Designing a minibinder against dephospho-CoA kinase

The target is bacterial dephospho-CoA kinase: MVRVGILGSVGSGKSYVANIFRELGFNIFSADNEVANIYKNNKIVNKKISKFFKLKLYKSKIDKEELRASLKKNPNKFRFLNKILHPTVRKKLALFLTKFKKNKLVVLDVPLLVENKMFNFVDIFILVKTGSSSFLSRIKKRKNLDKQFLNMLKKQQTSEKIKESYADFIIYNSSKNKVKLQVKKIIDKILLN

The starting binder is: MSEDEEKEEVRSELSQIIFELRQKPKPNETLIRIYKSLLLALVSGKMTPAQAREIMAKLAKFR

Predicted structure:
């Protein structure tokens, strides 16, 4: 069974590519869906989140809007949220891989694969990129290039370089028809004799 | 050991080798591509675990 990991920045079209794999009949592990399920149903994990972020629980559930507001005030706490969530998400990933072990290919949509050294679960990495014009368009919209903005650009460029170093394939998200064709070509290369 | 268990064991070894090669200050991209091709042949069923181990043994001197 080939384990395909999808990499991409927010707004790259990673979810669109994942949906194309789903439409083609492949099983997908979504870390975001597992995290949403934790917030709704995992009393033990939610108690840890509540204690660390000083959030009130309603019926042992996390209020996503309160958590989001807390993270906006203290963005550095996002790393600790991820550390609390990771053991449960990793366990669910292991169960998914066991459940679908007879499939030819499965897709892993886990935004933290590189950061958390979970790449041992992934055989093939696909990086989803927007067209270069989309990135340049975001830069051109900023009229004030202050020191904080330049530092954010440097961090984003470093993060993209890391993703590129892991990528076995790159999908350029510039057209629906071209994206699906790129996905099909990659699947053929992975599964061909 | 079943063939499925041996396949998972070899897969894990290949993944670890590729990880270690990428952590070097100047990664050998050619050797990484060779190991990735071997990993893909194994997980797609084009190569047996025994065949993969034989090739891994021959490649060990280049690590």
């Amino acid at each position: 069974m080939v384990r395909v990991g999808i990499l991409g920045s927010v707004g790259s079209g990673k979810s669109y590519v994942a949906n194309i794999f789903r439409e083609l009949g492949f099983n997908i592990f979504s870390a975001d869906n597992e995290v949403a399920n934790i917030y709704k149903n995992n009393k033990i994990v939610n108690k840890k989140i509540s204690k660390f972020f000083k959030l009130k629980l309603y019926k042992s559930k996390i209020d996503k809007e309160e958590l989001r507001a807390s993270l906006k005030k203290n963005p550095n706490k996002f790393r600790f949220l991820n550390k609390i969530l990771h053991p449960t998400v990793r366990k669910k990933l292991a169960l998914f891989l066991t459940k679908f072990k007879k499939n030819k290919l499965v897709v892993l949509d886990v935004p933290l694969l590189v950061e958390n050294k979970m790449f041992n679960f992934v055989d093939i990495f696909i990086l989803v990129k927007t067209g270069s014009s989309s990135f340049l368009s975001r830069i051109k919209k900023r009229k004030n290039l202050d020191k904080q903005f330049l530092n954010m650009l440097k961090k984003q460029q470093t993060s993209e370089k890391i993703k590129e170093s892991y990528a076995d394939f790159i999908i350029y998200n510039s057209s629906k028809n071209k994206v699906k064709l790129q996905v099909k070509k990659i699947i053929d290369k992975i599964l061909l004799n | 050991m079943s063939e499925d268990e041996e396949k998972e064991e070899v897969r894990s070894e290949l993944s670890q080798i590729i990880f270690e090669l990428r952590q070097k200050p100047k990664p050998n991209e050619t050797l990484i591509r060779i190991y990735k091709s071997l990993l893909l042949a194994l997980v797609s069923g084009k190569m047996t675990p025994a065949q993969a181990r034989e090739i891994m043994a021959k490649l060990a001197k280049f690590r």

All structures and binding effects described here are computed, not measured.

Binder Phe19 rests against target Phe119, while Val43 touches target Val2 and Asp123 and shares a backbone hydrogen bond with target Met1. What does p.Phe19Leu + p.Val43Gln do?

Result: The variant is a better predicted binder and becomes the current lead. Gln43 keeps valine's contacts and adds hydrogen bonds to target Asp123 and the Met1 backbone, while Leu19 only grazes the target. The added bonds may explain the gain, though neither change is tested alone.

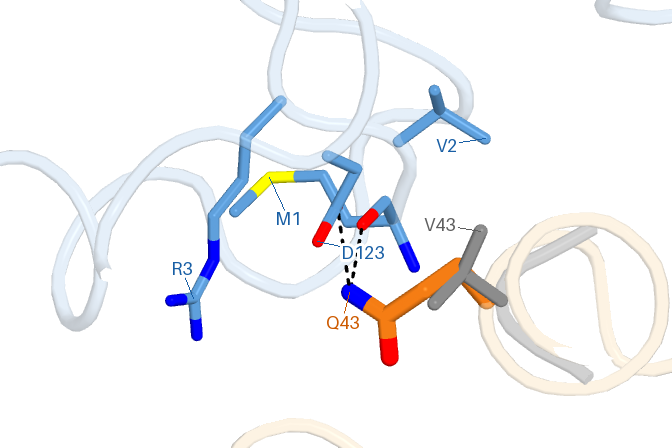
The p.Val43Gln change, old side chain gray and new orange, with target Met1, Val2 and Asp123 in blue. Dashes in these pictures mark polar contacts in a single prediction; a bond that most other predictions lack is treated as absent in the text.

Binder Leu19 lightly brushes target Phe119 and Tyr166, and Gln43 bonds to target Met1 and Asp123. How does p.Leu19Arg + p.Gln43Met fare?

Result: It ranks far worse, with no reliable placement on the target. Methionine cannot reproduce glutamine's side-chain hydrogen bonds, which may contribute.

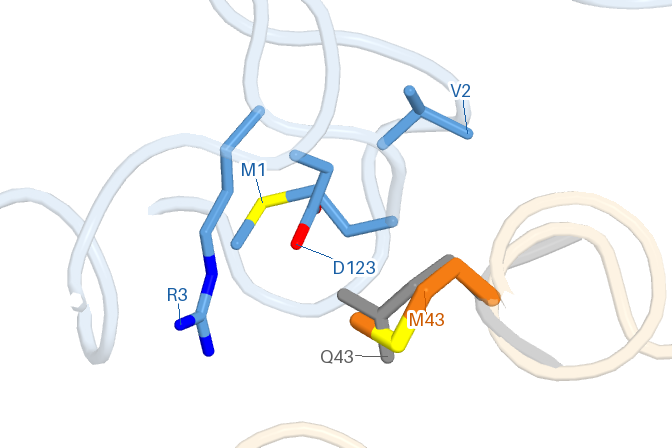
The p.Gln43Met change beside target Met1, Val2 and Asp123.

On the binder's first helix, Arg11 forms a salt bridge with target Asp123 and bonds to the Asn120 backbone, while Gln23 grazes target Tyr166. What follows from p.Arg11Thr + p.Gln23Leu?

Result: Binding is much less likely, by the model, and the arrangement is uncertain. Threonine, short and uncharged, probably cannot replace arginine's polar links.

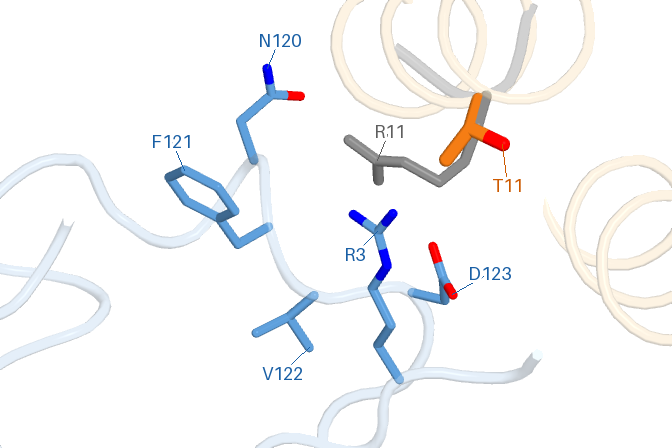
An overlay of p.Arg11Thr with target Arg3, Asn120 and Asp123.

Binder Lys7 skims target Met1, while Lys36 pairs with target Asp168 and bonds to the Asp123 backbone. What is the effect of p.Lys7Arg + p.Lys36Arg?

Result: This is a far poorer predicted binder, without a dependable pose. Both changes preserve charge, so side-chain size or geometry may matter.

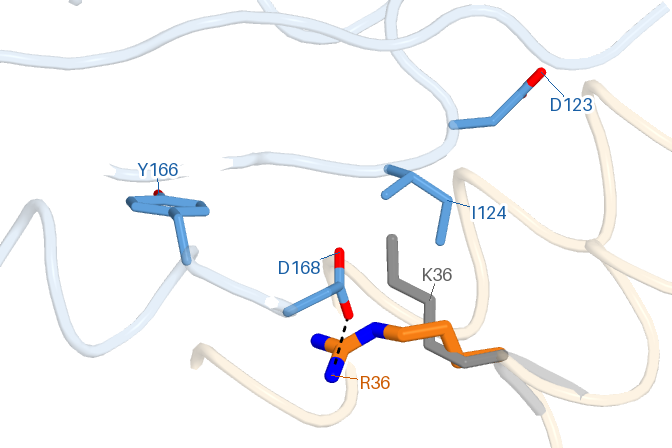
The p.Lys36Arg change near target Asp123 and Asp168.

Binder Arg11 and Gln43 both engage target Asp123, although Arg11 also lies near the like charge of target Arg3. How does p.Arg11Tyr + p.Gln43Ser compare with the current lead?

Result: It ranks far worse and cannot be placed with confidence. Losing two partners for target Asp123 plausibly outweighs any relief of repulsion.

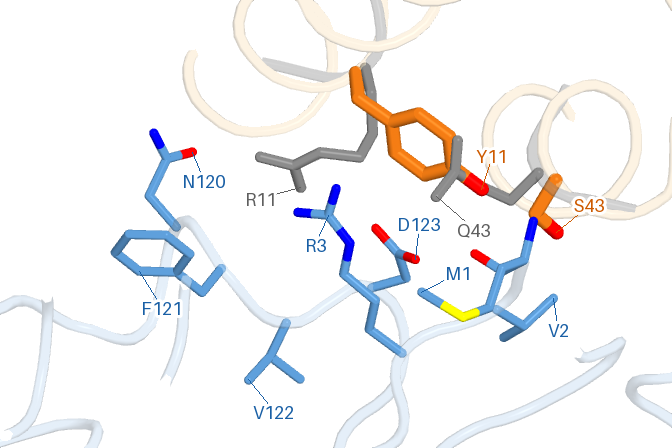
An overlay of p.Arg11Tyr + p.Gln43Ser with target Met1, Arg3 and Asp123.

Leu40, on the binder's second helix, nestles against target Val2, Ile124 and Ile190, whereas Lys7 hardly reaches target Met1. What happens with p.Lys7Arg + p.Leu40Met?

Result: The variant is predicted to bind much more weakly. Arg7 has no stable contact, Met40 loses target Val2, and binder Arg22 loses its bond to the target Tyr166 backbone. Branched leucine may fit this hydrophobic patch better.

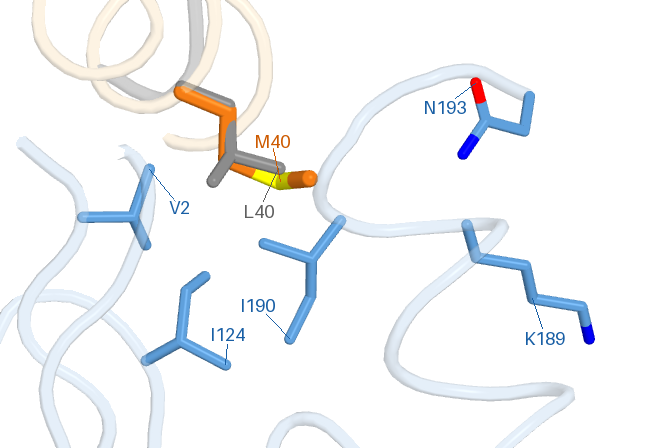
The p.Leu40Met change among target Val2, Ile124 and Ile190.

Binder Ser15 hydrogen-bonds to target Asn120, and Leu40 occupies that hydrophobic patch. What about p.Ser15Gln + p.Leu40Phe?

Result: The pair is computed to be strongly unfavorable, leaving no trustworthy pose. Either larger side chain could crowd the interface.

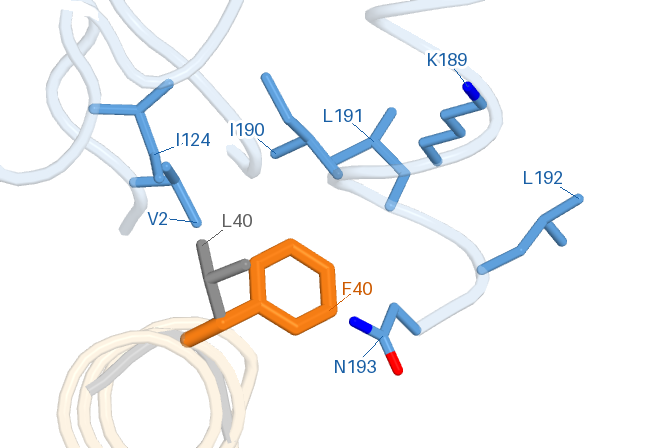
An overlay of p.Leu40Phe with target Val2, Ile124 and Ile190.

Lys46, in a binder loop, bonds to the backbone of target Leu192 and touches Asn193. Does p.Lys46Arg matter?

Result: Predicted binding is about the same, and the change is not kept. Arg46 leans on target Leu192, suggesting that this site accepts either long, positive side chain.

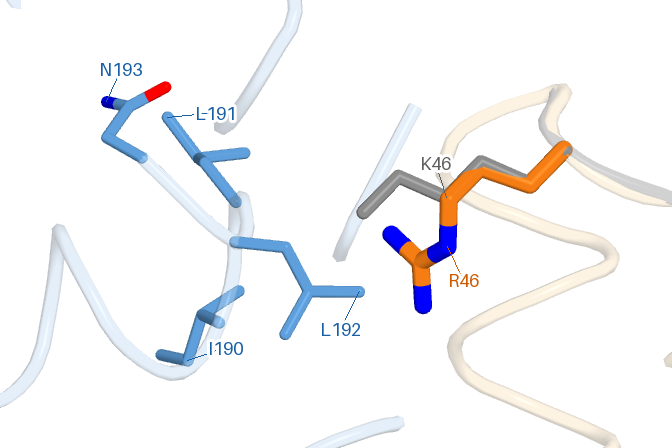
The p.Lys46Arg change beside target Leu192 and Asn193.

Ile18, on the binder's first helix, has no lasting target contact. What does p.Ile18Lys do?

Result: This variant is predicted to bind more tightly and becomes the current lead. Lys18 takes over from binder Lys36 both the salt bridge to target Asp168 and the bond to the Asp123 backbone. Binder Ser15 and Arg22 now bond to the target backbone at Val122 and Ala167, respectively. A long, positive side chain apparently reaches polar partners that isoleucine cannot use.

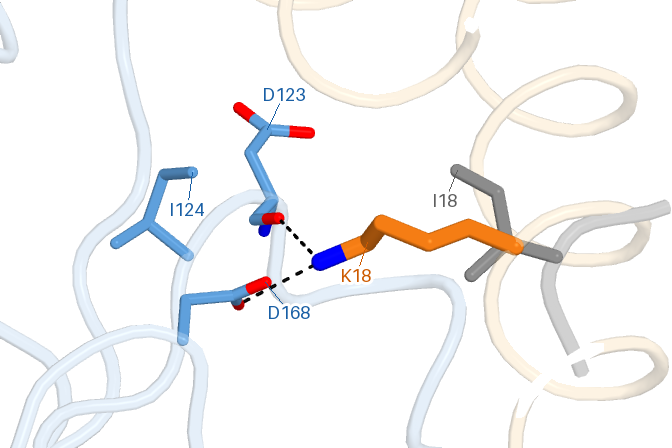
The p.Ile18Lys change near target Asp123, Ile124 and Asp168.

Binder Gln23 now lies against target Tyr166, and Lys7 still skims target Met1. How does p.Lys7His + p.Gln23Trp fare?

Result: It ranks far worse, and the binder sits differently. His7 has no steady partner, while Trp23 meets target Val2, Lys104, Ile190 and Leu191. The bulky ring may favor a competing, poorer arrangement.

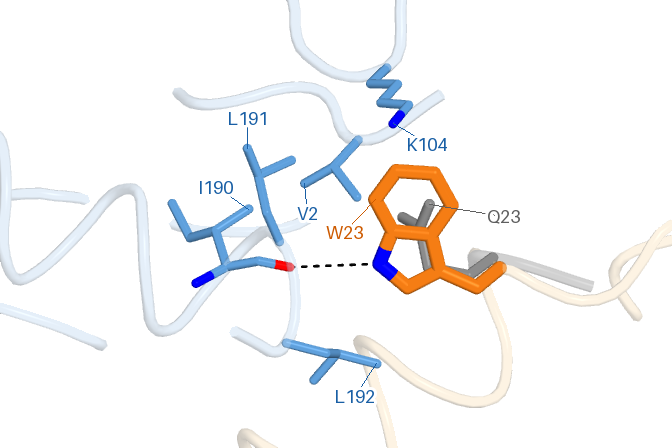
An overlay of p.Gln23Trp with target Val2, Lys104 and Leu191.

Binder Ser15 bonds to the target Val122 backbone, and Gln43 to target Met1 and Asp123. What comes of p.Ser15Trp + p.Gln43Phe?

Result: The model finds binding much less likely and settles on no convincing pose. Large rings probably crowd these sites and disrupt their hydrogen bonds.

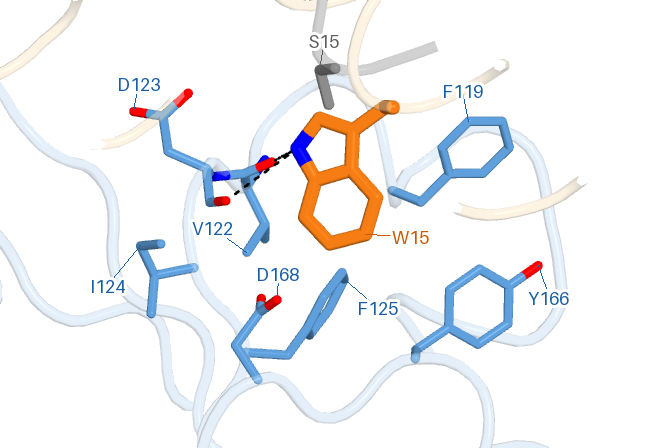
The p.Ser15Trp change among target Phe119, Val122 and Tyr166.

In the current lead, Lys46 only brushes target Leu191 and Leu192. What does p.Lys46Arg do in this setting?

Result: The ranking is essentially unchanged, so lysine stays. Arg46 just grazes target Leu192, consistent with a peripheral role.

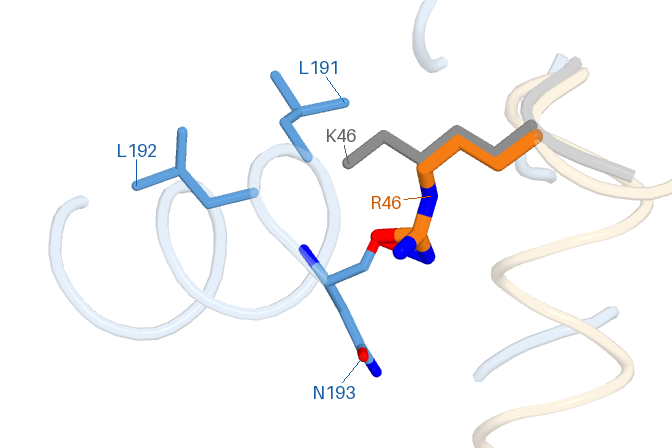
The p.Lys46Arg change near target Leu191, Leu192 and Asn193.

Binder Arg11 pairs with target Asp123, and Leu40 contacts target Val2, Ile124 and Ile190. How does p.Arg11Trp + p.Leu40Phe rank?

Result: It is a much poorer predicted binder, with no reliable placement. A missing salt bridge, excess bulk or both could be responsible.

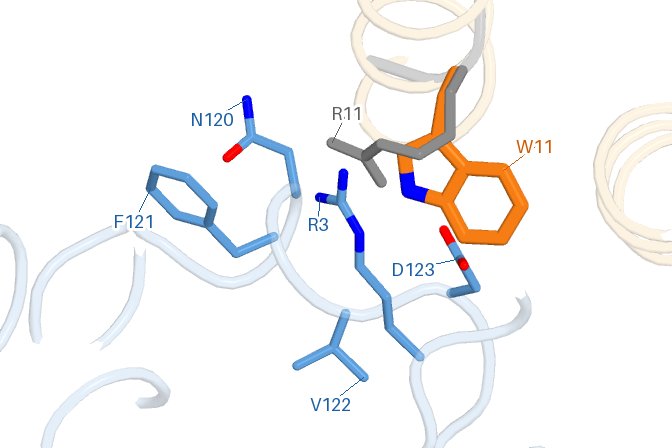
An overlay of p.Arg11Trp with target Arg3, Asn120 and Asp123.

Binder Lys18 engages target Asp123 and Asp168, while Gln23 touches target Tyr166. What follows from p.Lys18Ile + p.Gln23Lys?

Result: The variant is predicted to bind more weakly. Neither new residue holds a target contact, and binder Lys36 resumes its bonds to both aspartates, perhaps cushioning the loss. This fits the earlier gain from Lys18, though Lys23 may also contribute.

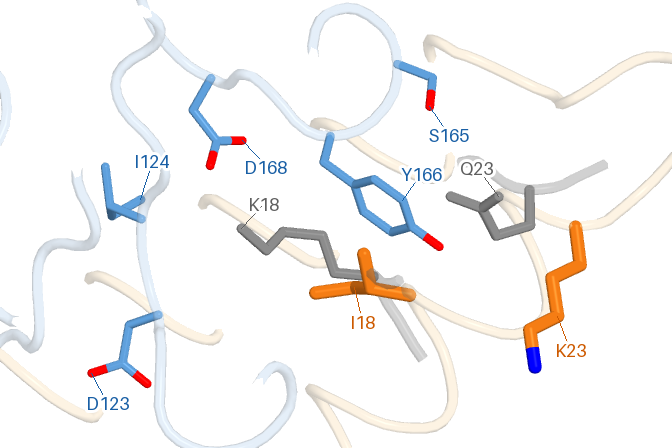
The p.Lys18Ile + p.Gln23Lys changes with target Asp123, Tyr166 and Asp168.

Binder Ser15 bonds to the target Val122 backbone, while Ser44 has no regular target partner. What is the effect of p.Ser15Val + p.Ser44Thr?

Result: The pair is computed to be favorable, making this the current lead. Val15 fits against target Asn120, and Thr44 lightly touches target Val2, Ile190, Leu191 and Asn193. Small branched side chains may improve the fit enough to offset the lost hydrogen bond, but their contributions cannot be separated.

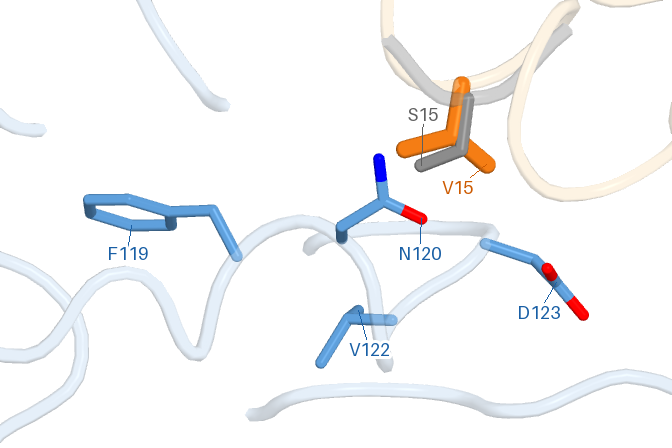
The p.Ser15Val change beside target Asn120 and Val122.

Neither Asn28, in a binder loop, nor Ile34, on its second helix, consistently touches the target. What happens with p.Asn28Asp + p.Ile34Arg?

Result: The variant ranks far worse. Neither replacement gains a stable contact, and binder Gln23 loses a hydrogen bond to target Tyr166. The contacts do little to explain so large a drop.

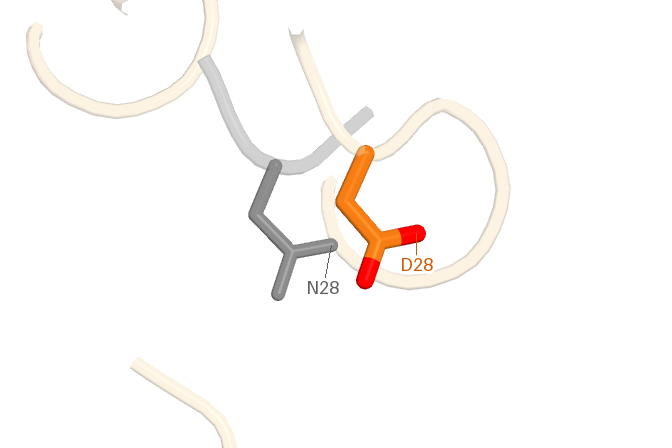
The p.Asn28Asp change, with no target residue close enough to draw.

The binder's own Met1 makes no persistent contact with the target. Does p.Met1Pro matter?

Result: It is computed to be strongly unfavorable and is not kept. Pro1 also lacks a stable target partner, so the contacts offer no explanation.

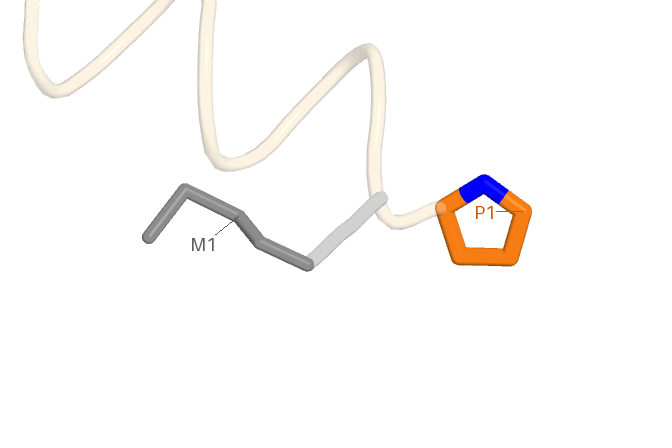
An overlay of p.Met1Pro, with no target residue within drawing range.

The best design carries p.Ser15Val + p.Ile18Lys + p.Phe19Leu + p.Val43Gln + p.Ser44Thr. It ranks far better than the start and has a confidently modelled interface.

Its sequence is: MSEDEEKEEVRSELVQIKLELRQKPKPNETLIRIYKSLLLALQTGKMTPAQAREIMAKLAKFR

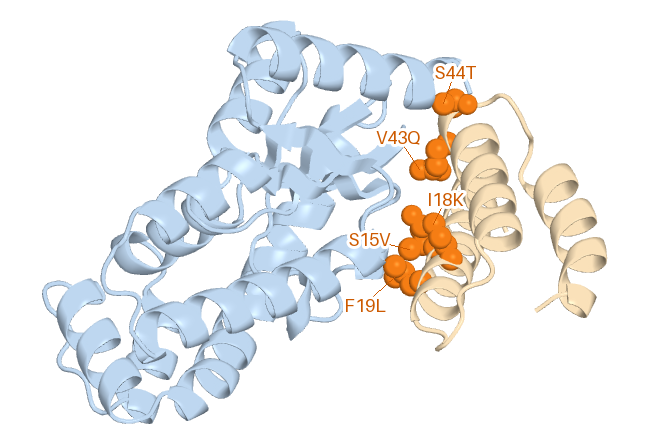
The final complex, target pale blue and binder pale orange, with side chains that differ from the start as orange spheres.

The predictions favor a binder that surrounds target Asp123 and Asp168 with positive charges and hydrogen-bond donors. On the binder's first helix, Arg11 pairs with the former, while Lys18 and Arg22 pair with the latter. On the second, Gln43 bonds to target Asp123 and Met1, and Leu40 covers the hydrophobic patch of target Val2, Ile124 and Ile190. Modest side chains appear to suit the rest: binder Val15 against target Asn120, Leu19 and Gln23 beside target Tyr166, and Thr44 at the patch's edge. Binder position 46 accepts lysine or arginine.

The predictions disfavor variants that replace binder Lys7, Arg11, Gln23 or Leu40, put a large residue at position 15, or give up Gln43. Those warnings come from paired changes, and only Lys18 has a benefit isolated by a single change. Proline at binder position 1 and the Asp28 and Arg34 pair are also disfavored, so residues outside the interface cannot be assumed free to vary.